A site built mostly from helices poses a mixed chemical problem: greasy and aromatic side chains lie among amides and charges, so a binder must cover the former without stranding the latter. Here the target was a HEPN domain-containing protein from Aestuariivivens, and the binder was a nanobody. All structures and outcomes below were computed, and none was confirmed by experiment.

Target sequence: MKNQSTQLFEKAFKNLTEANKELYRPEEDIIAYSICKNSQMAIMNFLKGYLSKRGVNPDAYKTIDQLFDKCKTLNKNFEKIDLSNLNCTNHEMDSRYCHEVSKINTCFATANNLYAFLKDEKELTS

Starting nanobody: QVQLQESGGGLVQAGGSLRLSCAASGNSFSTNAMGWYRQAPGKEREFVAAIANRELIHYADSVKGRFTISRDNAKNTVYLQMNSLKPEDTAVYYCASQGREYWGQGTQVTVSS

Computed backbone of the complex, before any changes:
């Protein structure tokens, strides 16, 4: 049975994979909203996974900004991660602000950079 | 700032092979994903292949099965192995960083009949 942290990291990686797959589909088939939504879902689930791994209940936090702020209190190296190009970090994921299309490459890039950071910190394995 | 340097282009007969390299220096976040694009004379630049980290790999339909993208993290270098080359693969090949923020100067690949 997988613990919560592992389940959240796996879910985050699936979100990242879906955003990446959509990014390179034939141009006529691309759904730009899907790329940014999946990228922000990946970010949220990576941050939740980290909190869970550190014994913090991730359900206490509703937005990417709240999750990120808590992660920074536990590990200051999170300050290297730049979320400023995302349009939905201070809203719940079902908010209308999370339906706005940002630059699709920036959405994926931000999620992929968080993934790479967590790998480099050796946090994605329990 | 990221600097990208392509190498390995040249003239090759149809059916032949070439291996392109893209050495990256600078900001490591911008090199977490990298890709290859190409532009033939009179055409728009088109996607060829991309790799995110070492795990997420995509190819254009026109090159699947013939081209292989790979990455050496220690050298911060991405490779494009091009096999079974066709005249329609003739183009300037460009390496691009994550988000297509930085580009190399390009390397010419010419495939003769």

Numbering runs sequentially along each chain rather than following an antibody scheme. Mutated residues always belong to the binder, and the partners they touch belong to the target. Each mutant was built on, and compared with, the best design so far, called the incumbent.

The first mutant combined E55D, L56I and H58N in CDR2 with Q98R in CDR3. Glu55 had paired with the target's Lys119, Leu56 had lain against Leu16, Thr17 and Asn20, His58 had touched Asn20, Lys21 and Tyr24, and Gln98 had hydrogen-bonded to Asn112 and Asn113. The predicted binding verdict was strongly unfavorable. The binder shifted, Arg98 reached Asn105 and Thr106, and Asn58 made little contact, but no single mutation could be blamed.

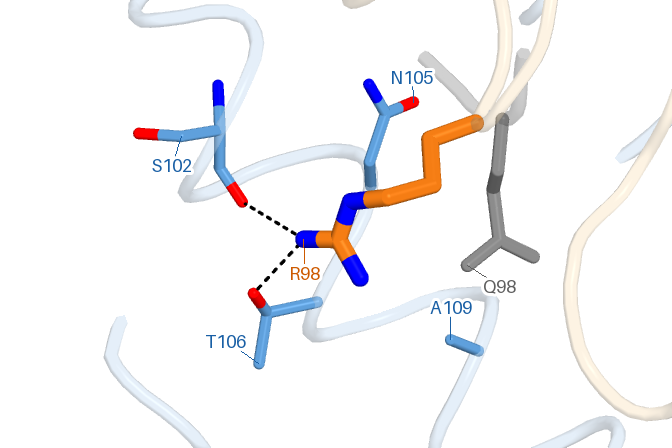
Q98R near the target's Asn105, Thr106 and Ala109, with the old binder laid onto the new pose (old side chain gray, new orange, target residues blue). Here and below, any dashes link polar atoms that lie close in one sampled model; only those that persist from model to model count as bonds in the text.

F29I came with L56I. Phe29, in CDR1, had rested on the target's Lys80, Ile81 and Asn113, and Leu56 against Leu16, Thr17 and Asn20. This mutant was predicted to bind far worse. It had no reliable pose, so contacts could not explain why.

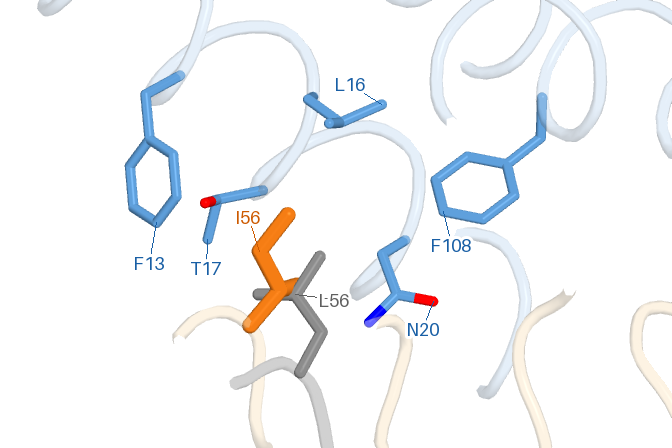
L56I beside the target's Leu16, Thr17 and Asn20.

A50I enlarged a CDR2 alanine that sat on the target's Tyr24. The mutant showed sharply reduced predicted binding. Ile50 still touched Tyr24, but the binder moved and its Phe29 lost contact. Perhaps a branched side chain could not fit there without displacing the binder.

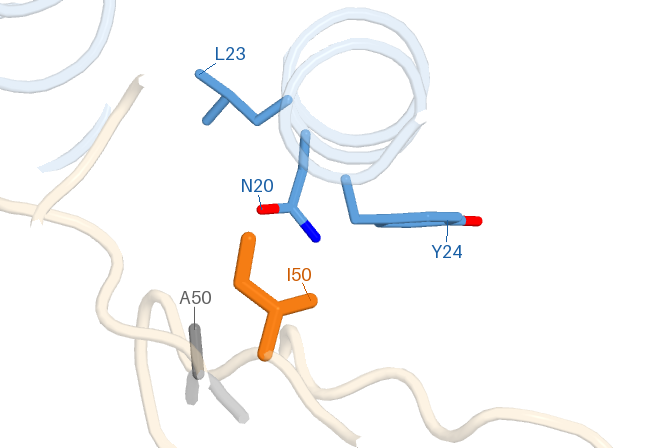
A50I beside the target's Leu23 and Tyr24.

S30R, T31S and A33P in CDR1 were combined with G99A in CDR3. Ser30 and Thr31 had lacked steady partners, while Ala33 grazed the target's Asn112 and Gly99 grazed Asn105. The mutant was predicted to bind better and became the incumbent. In a shifted pose that abandoned Phe29's contacts, Arg30 formed a salt bridge with Asp120, the Ser31 backbone bonded to Asn112, Pro33 met Phe108, and Ala99 covered Leu23 and Tyr24. Charge pairing and compact nonpolar packing plausibly shared the credit.

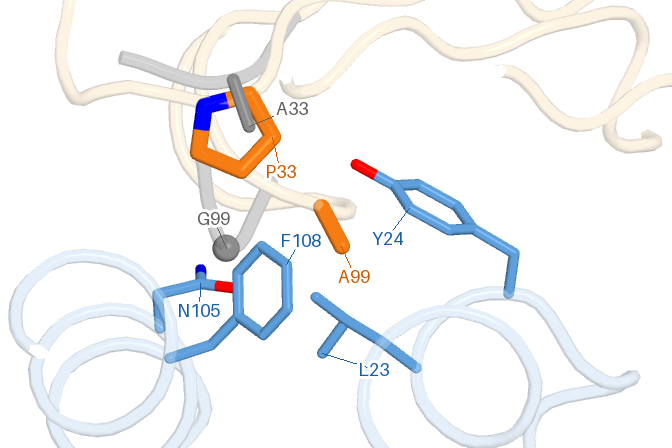
G99A and A33P near the target's Leu23, Tyr24 and Phe108, with the old binder laid onto the new pose.

Q98N and A99I altered Gln98, now against the target's Asn105, and Ala99, which touched Leu23, Tyr24 and Asn105. With both in place, the binder was expected to hold more loosely. Ile99 kept those neighbors and the Asn98 backbone bonded to Asn105, but the binder's Glu101 lost its hydrogen bond there, possibly through crowding.

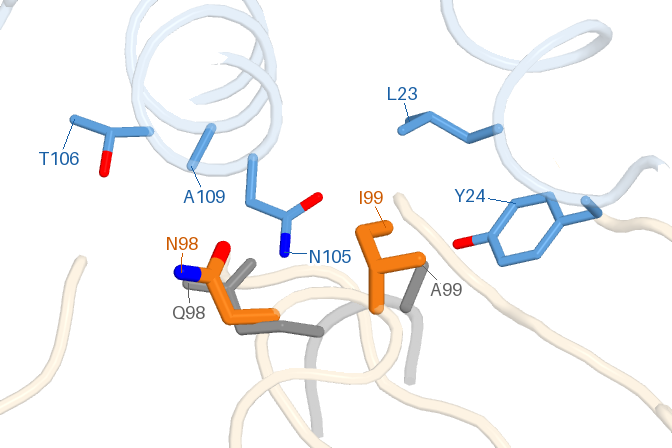
A99I and Q98N near the target's Leu23, Tyr24 and Asn105.

L56I was next paired with H58K. Leu56 had contacted the target's Phe13, Leu16, Thr17 and Asn20, while His58 now only brushed Asn20 and Tyr24. The predicted verdict was favorable, and both mutations were carried forward. Ile56 stayed on the greasy patch, and Lys58 lay against Tyr24, where its long aliphatic stem may have suited the ring.

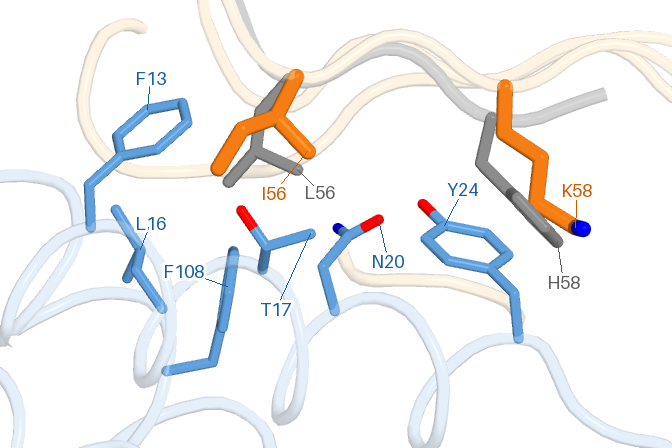
L56I and H58K near the target's Phe13, Leu16, Asn20 and Tyr24.

A52Q replaced a CDR2 alanine that touched the target's Phe108 and bonded through its backbone to Asn112. Predicted binding was far worse, and no dependable pose emerged. A backbone held that close probably left little room for glutamine.

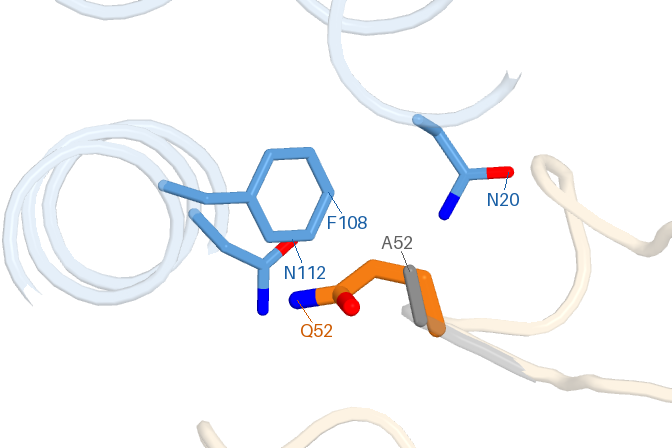
A52Q beside the target's Phe108 and Asn112.

R30S, P33A, K58H and Q98R came together. Arg30 had engaged the target's Ala116 and Asp120, Pro33 Tyr24 and Phe108, Lys58 Tyr24, and Gln98 Asn105. The mutant showed reduced predicted binding. Arg98 and His58 found hydrogen bonds, but the Asp120 salt bridge and position 33's contact with Phe108 vanished, and the losses apparently outweighed the gains.

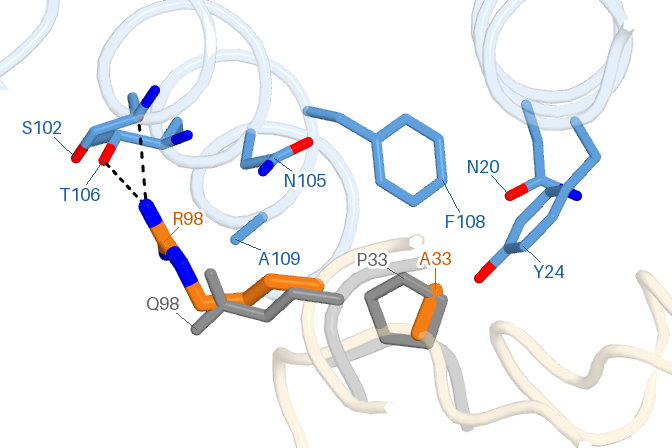
Q98R and P33A near the target's Tyr24, Asn105, Thr106 and Phe108.

Q98R was then made alone, replacing the glutamine against the target's Asn105. This mutant was predicted to bind better and became the incumbent. Arg98 lay along Asn105 and hydrogen-bonded to it, to Thr106 and to the backbone of Ser102. Arginine's reach and hydrogen-bond donors likely suited this polar stretch, a benefit that accompanying mutations may previously have masked.

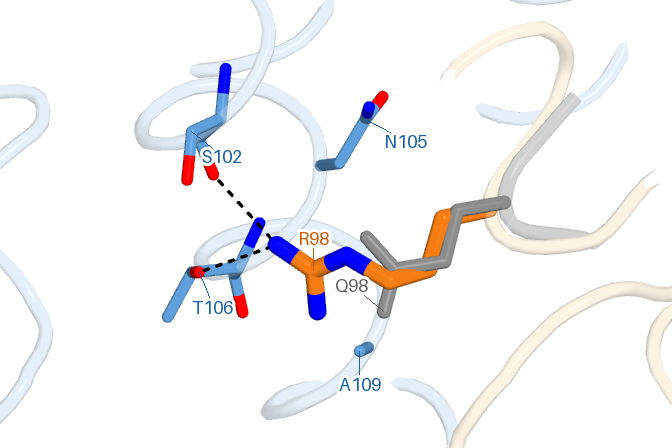
Q98R beside the target's Ser102, Asn105 and Thr106.

N53F replaced a CDR2 asparagine that hydrogen-bonded to the target's Asn112 and leaned on Tyr115. With it, the modelled grip became much looser. Phe53 touched Tyr115 and Ala116, but the Asn112 bond disappeared, along with some CDR1 contacts. Nonpolar surface seemed a poor substitute for the amide.

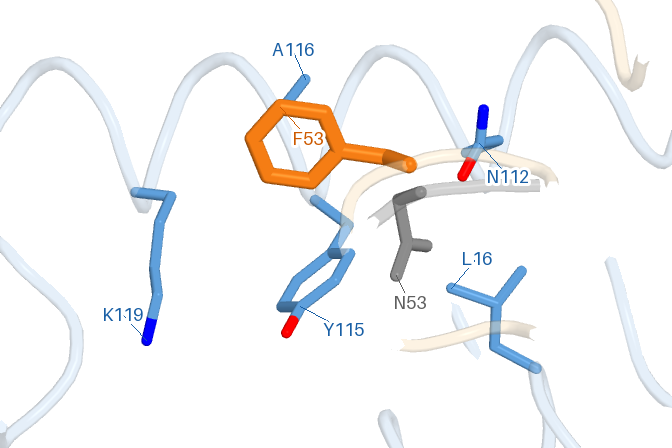
N53F beside the target's Asn112, Tyr115 and Ala116.

R100G removed a CDR3 arginine that hydrogen-bonded to the backbone of the target's Leu23. The predicted verdict was unfavorable. Gly100 made no steady contact, and the binder's Pro33 left Tyr24. The lost bond or a floppier loop could have been responsible.

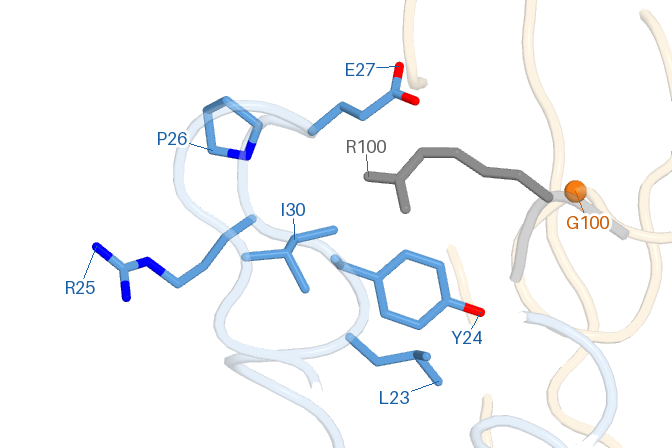
R100G near the target's Leu23, Tyr24 and Glu27.

R30S, S31T, P33A and R98Q restored starting residues. The outgoing CDR1 residues had spanned the target's Tyr24, Phe108, Asn112, Asn113 and Asp120, while Arg98 held Ser102, Asn105 and Thr106. Binding was predicted to be far worse. The pose shifted, Gln98 returned to Asn112 and Asn113, and the mutated CDR1 positions largely disengaged, suggesting that the replaced residues had jointly anchored the binder.

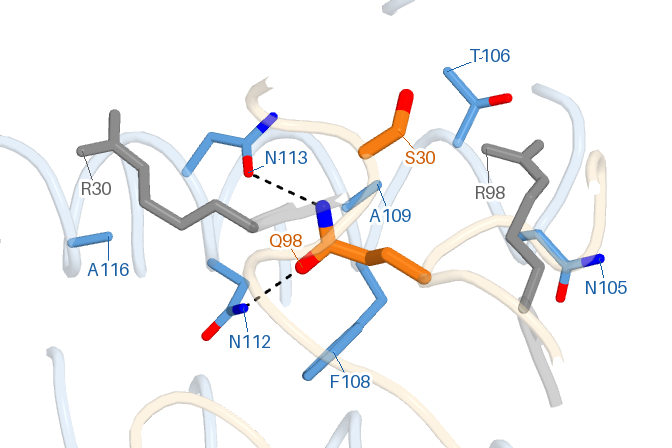
R98Q and R30S near the target's Asn105, Thr106, Asn112 and Asn113.

R30Y, S31N, N53W and A99Y changed residues that had touched, respectively, the target's Asp120, Asn113, Asn112 and Leu23, among others. The mutant showed greatly reduced predicted binding. Trp53 spread over Tyr115, Ala116 and Lys119, and Tyr99 stayed on Leu23 and Tyr24, but Tyr30 made no salt bridge. The added rings apparently could not repay the lost polar contacts.

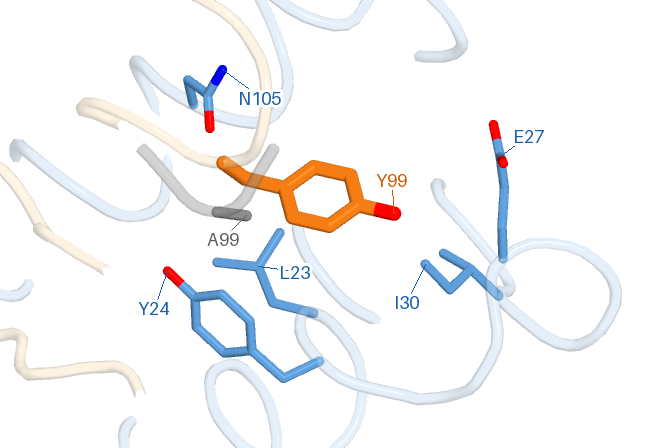
A99Y beside the target's Leu23, Tyr24 and Asn105.

M34L accompanied E55F. Met34, in CDR1, had scarcely reached the target's Tyr24, while Glu55 touched Phe13 and Tyr115 and paired with Lys119. The mutant was predicted to bind far worse. Without a trustworthy pose, the cause remained unclear.

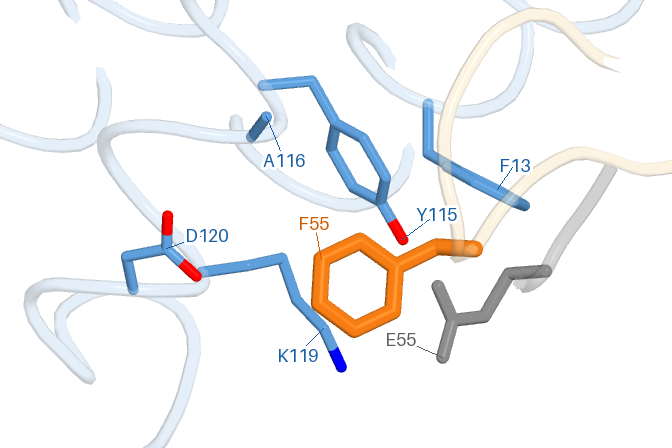
E55F beside the target's Phe13, Tyr115 and Lys119.

R98Y replaced the arginine bonded to the target's Ser102, Asn105 and Thr106. With tyrosine there, the binder was expected to hold far more loosely. Tyr98 kept Asn105 but lost the other partners, and CDR1 shed contacts too. A rigid ring probably could not reproduce arginine's hydrogen bonding.

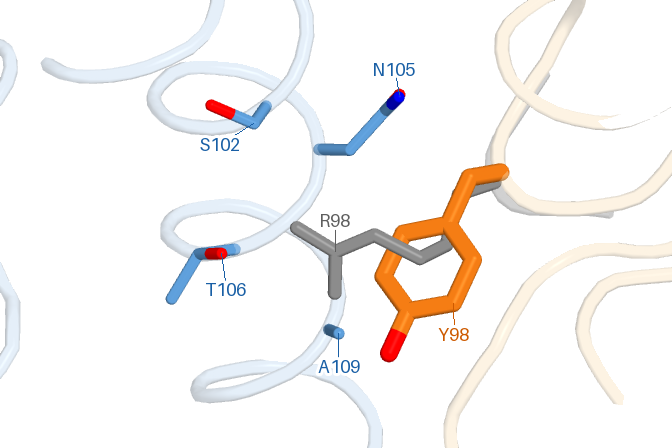
R98Y beside the target's Ser102, Asn105 and Thr106.

R30S and N53V changed Arg30, which engaged the target's Asn113, Ala116 and Asp120, and Asn53, which touched Asn112 and Tyr115. The predicted verdict was strongly unfavorable. Ser30 only skimmed Asn112, and Val53 retained just Tyr115. Losing the salt bridge, the amide's hydrogen bond, or both, likely mattered.

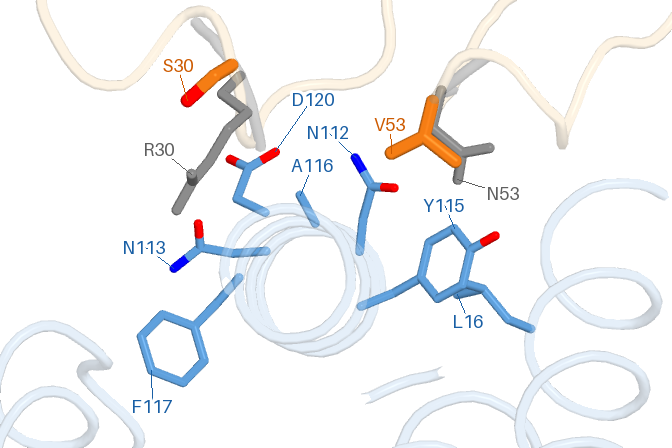
N53V and R30S near the target's Asn112, Tyr115 and Asp120.

E55R reversed the charge of the glutamate that touched the target's Phe13 and Tyr115 and paired with Lys119. Predicted binding was about the same, and the incumbent stayed. Arg55 kept only Phe13, while the binder's Arg100 gained a salt bridge with the target's Glu27. Either the Lys119 pairing contributed little or the new one compensated.

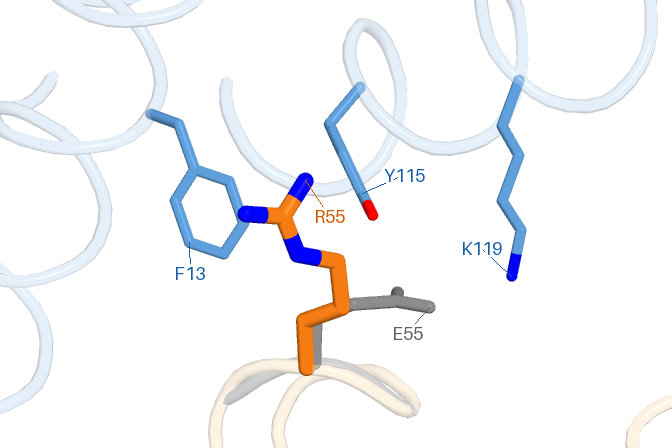
E55R beside the target's Phe13, Tyr115 and Lys119.

S31K, P33I and A52I were combined with E101D in CDR3. Ser31 had nestled against the target's Ala109, Asn112 and Asn113, Pro33 and Ala52 against Phe108, and Glu101 against Ser102 and Asn105. The mutant showed much weaker predicted binding. No credible pose resulted, so crowding at the enlarged positions was only a guess.

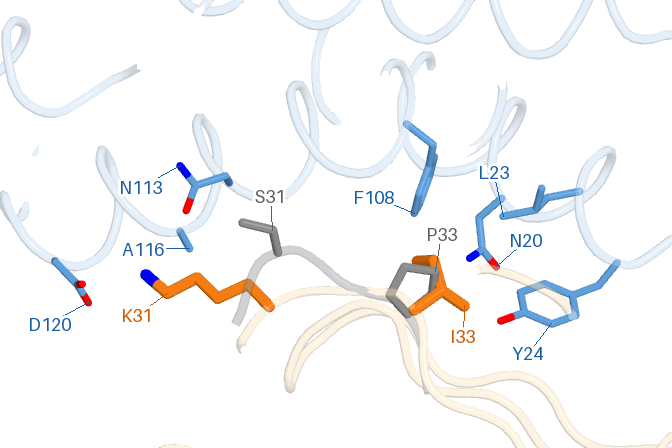
S31K and P33I near the target's Tyr24, Phe108 and Asn113, with the mutant laid onto the earlier design's pose.

The best design overall carried S30R, T31S, A33P, L56I, H58K, Q98R and G99A. It was predicted to bind far better than the start, with a confidently modelled interface.

Final nanobody: QVQLQESGGGLVQAGGSLRLSCAASGNSFRSNPMGWYRQAPGKEREFVAAIANREIIKYADSVKGRFTISRDNAKNTVYLQMNSLKPEDTAVYYCASRAREYWGQGTQVTVSS

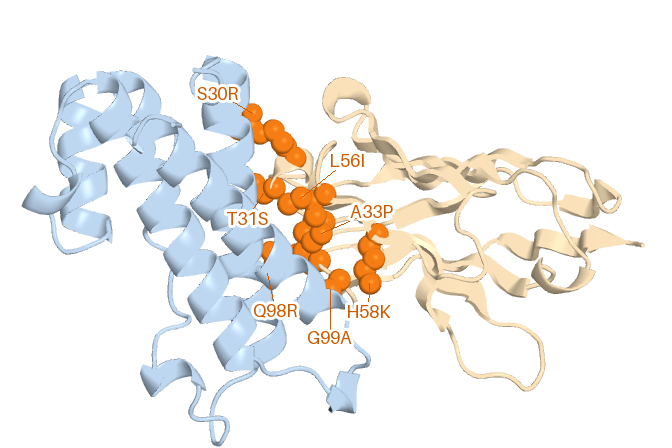
The final complex, with the target pale blue, the binder pale orange, and side chains that differ from the start as orange spheres.

For this target, the predictions favored long polar side chains at the edges of the site and compact ones in the middle. Single mutations supported the binder's Arg98 along the target's Ser102, Asn105 and Thr106, Asn53 at Asn112, Arg100 at the Leu23 backbone, and alanines at 50 and 52 against Tyr24 and Phe108. Arg30 facing Asp120, small Ser31, Pro33 and Ala99, and aliphatic contact from Ile56 and Lys58 were favored only in combination. Position 55 tolerated either charge. The predictions argued against bulk at 50 and 52, and against trading the hydrogen-bonding side chains at 53 and 98 for aromatic rings.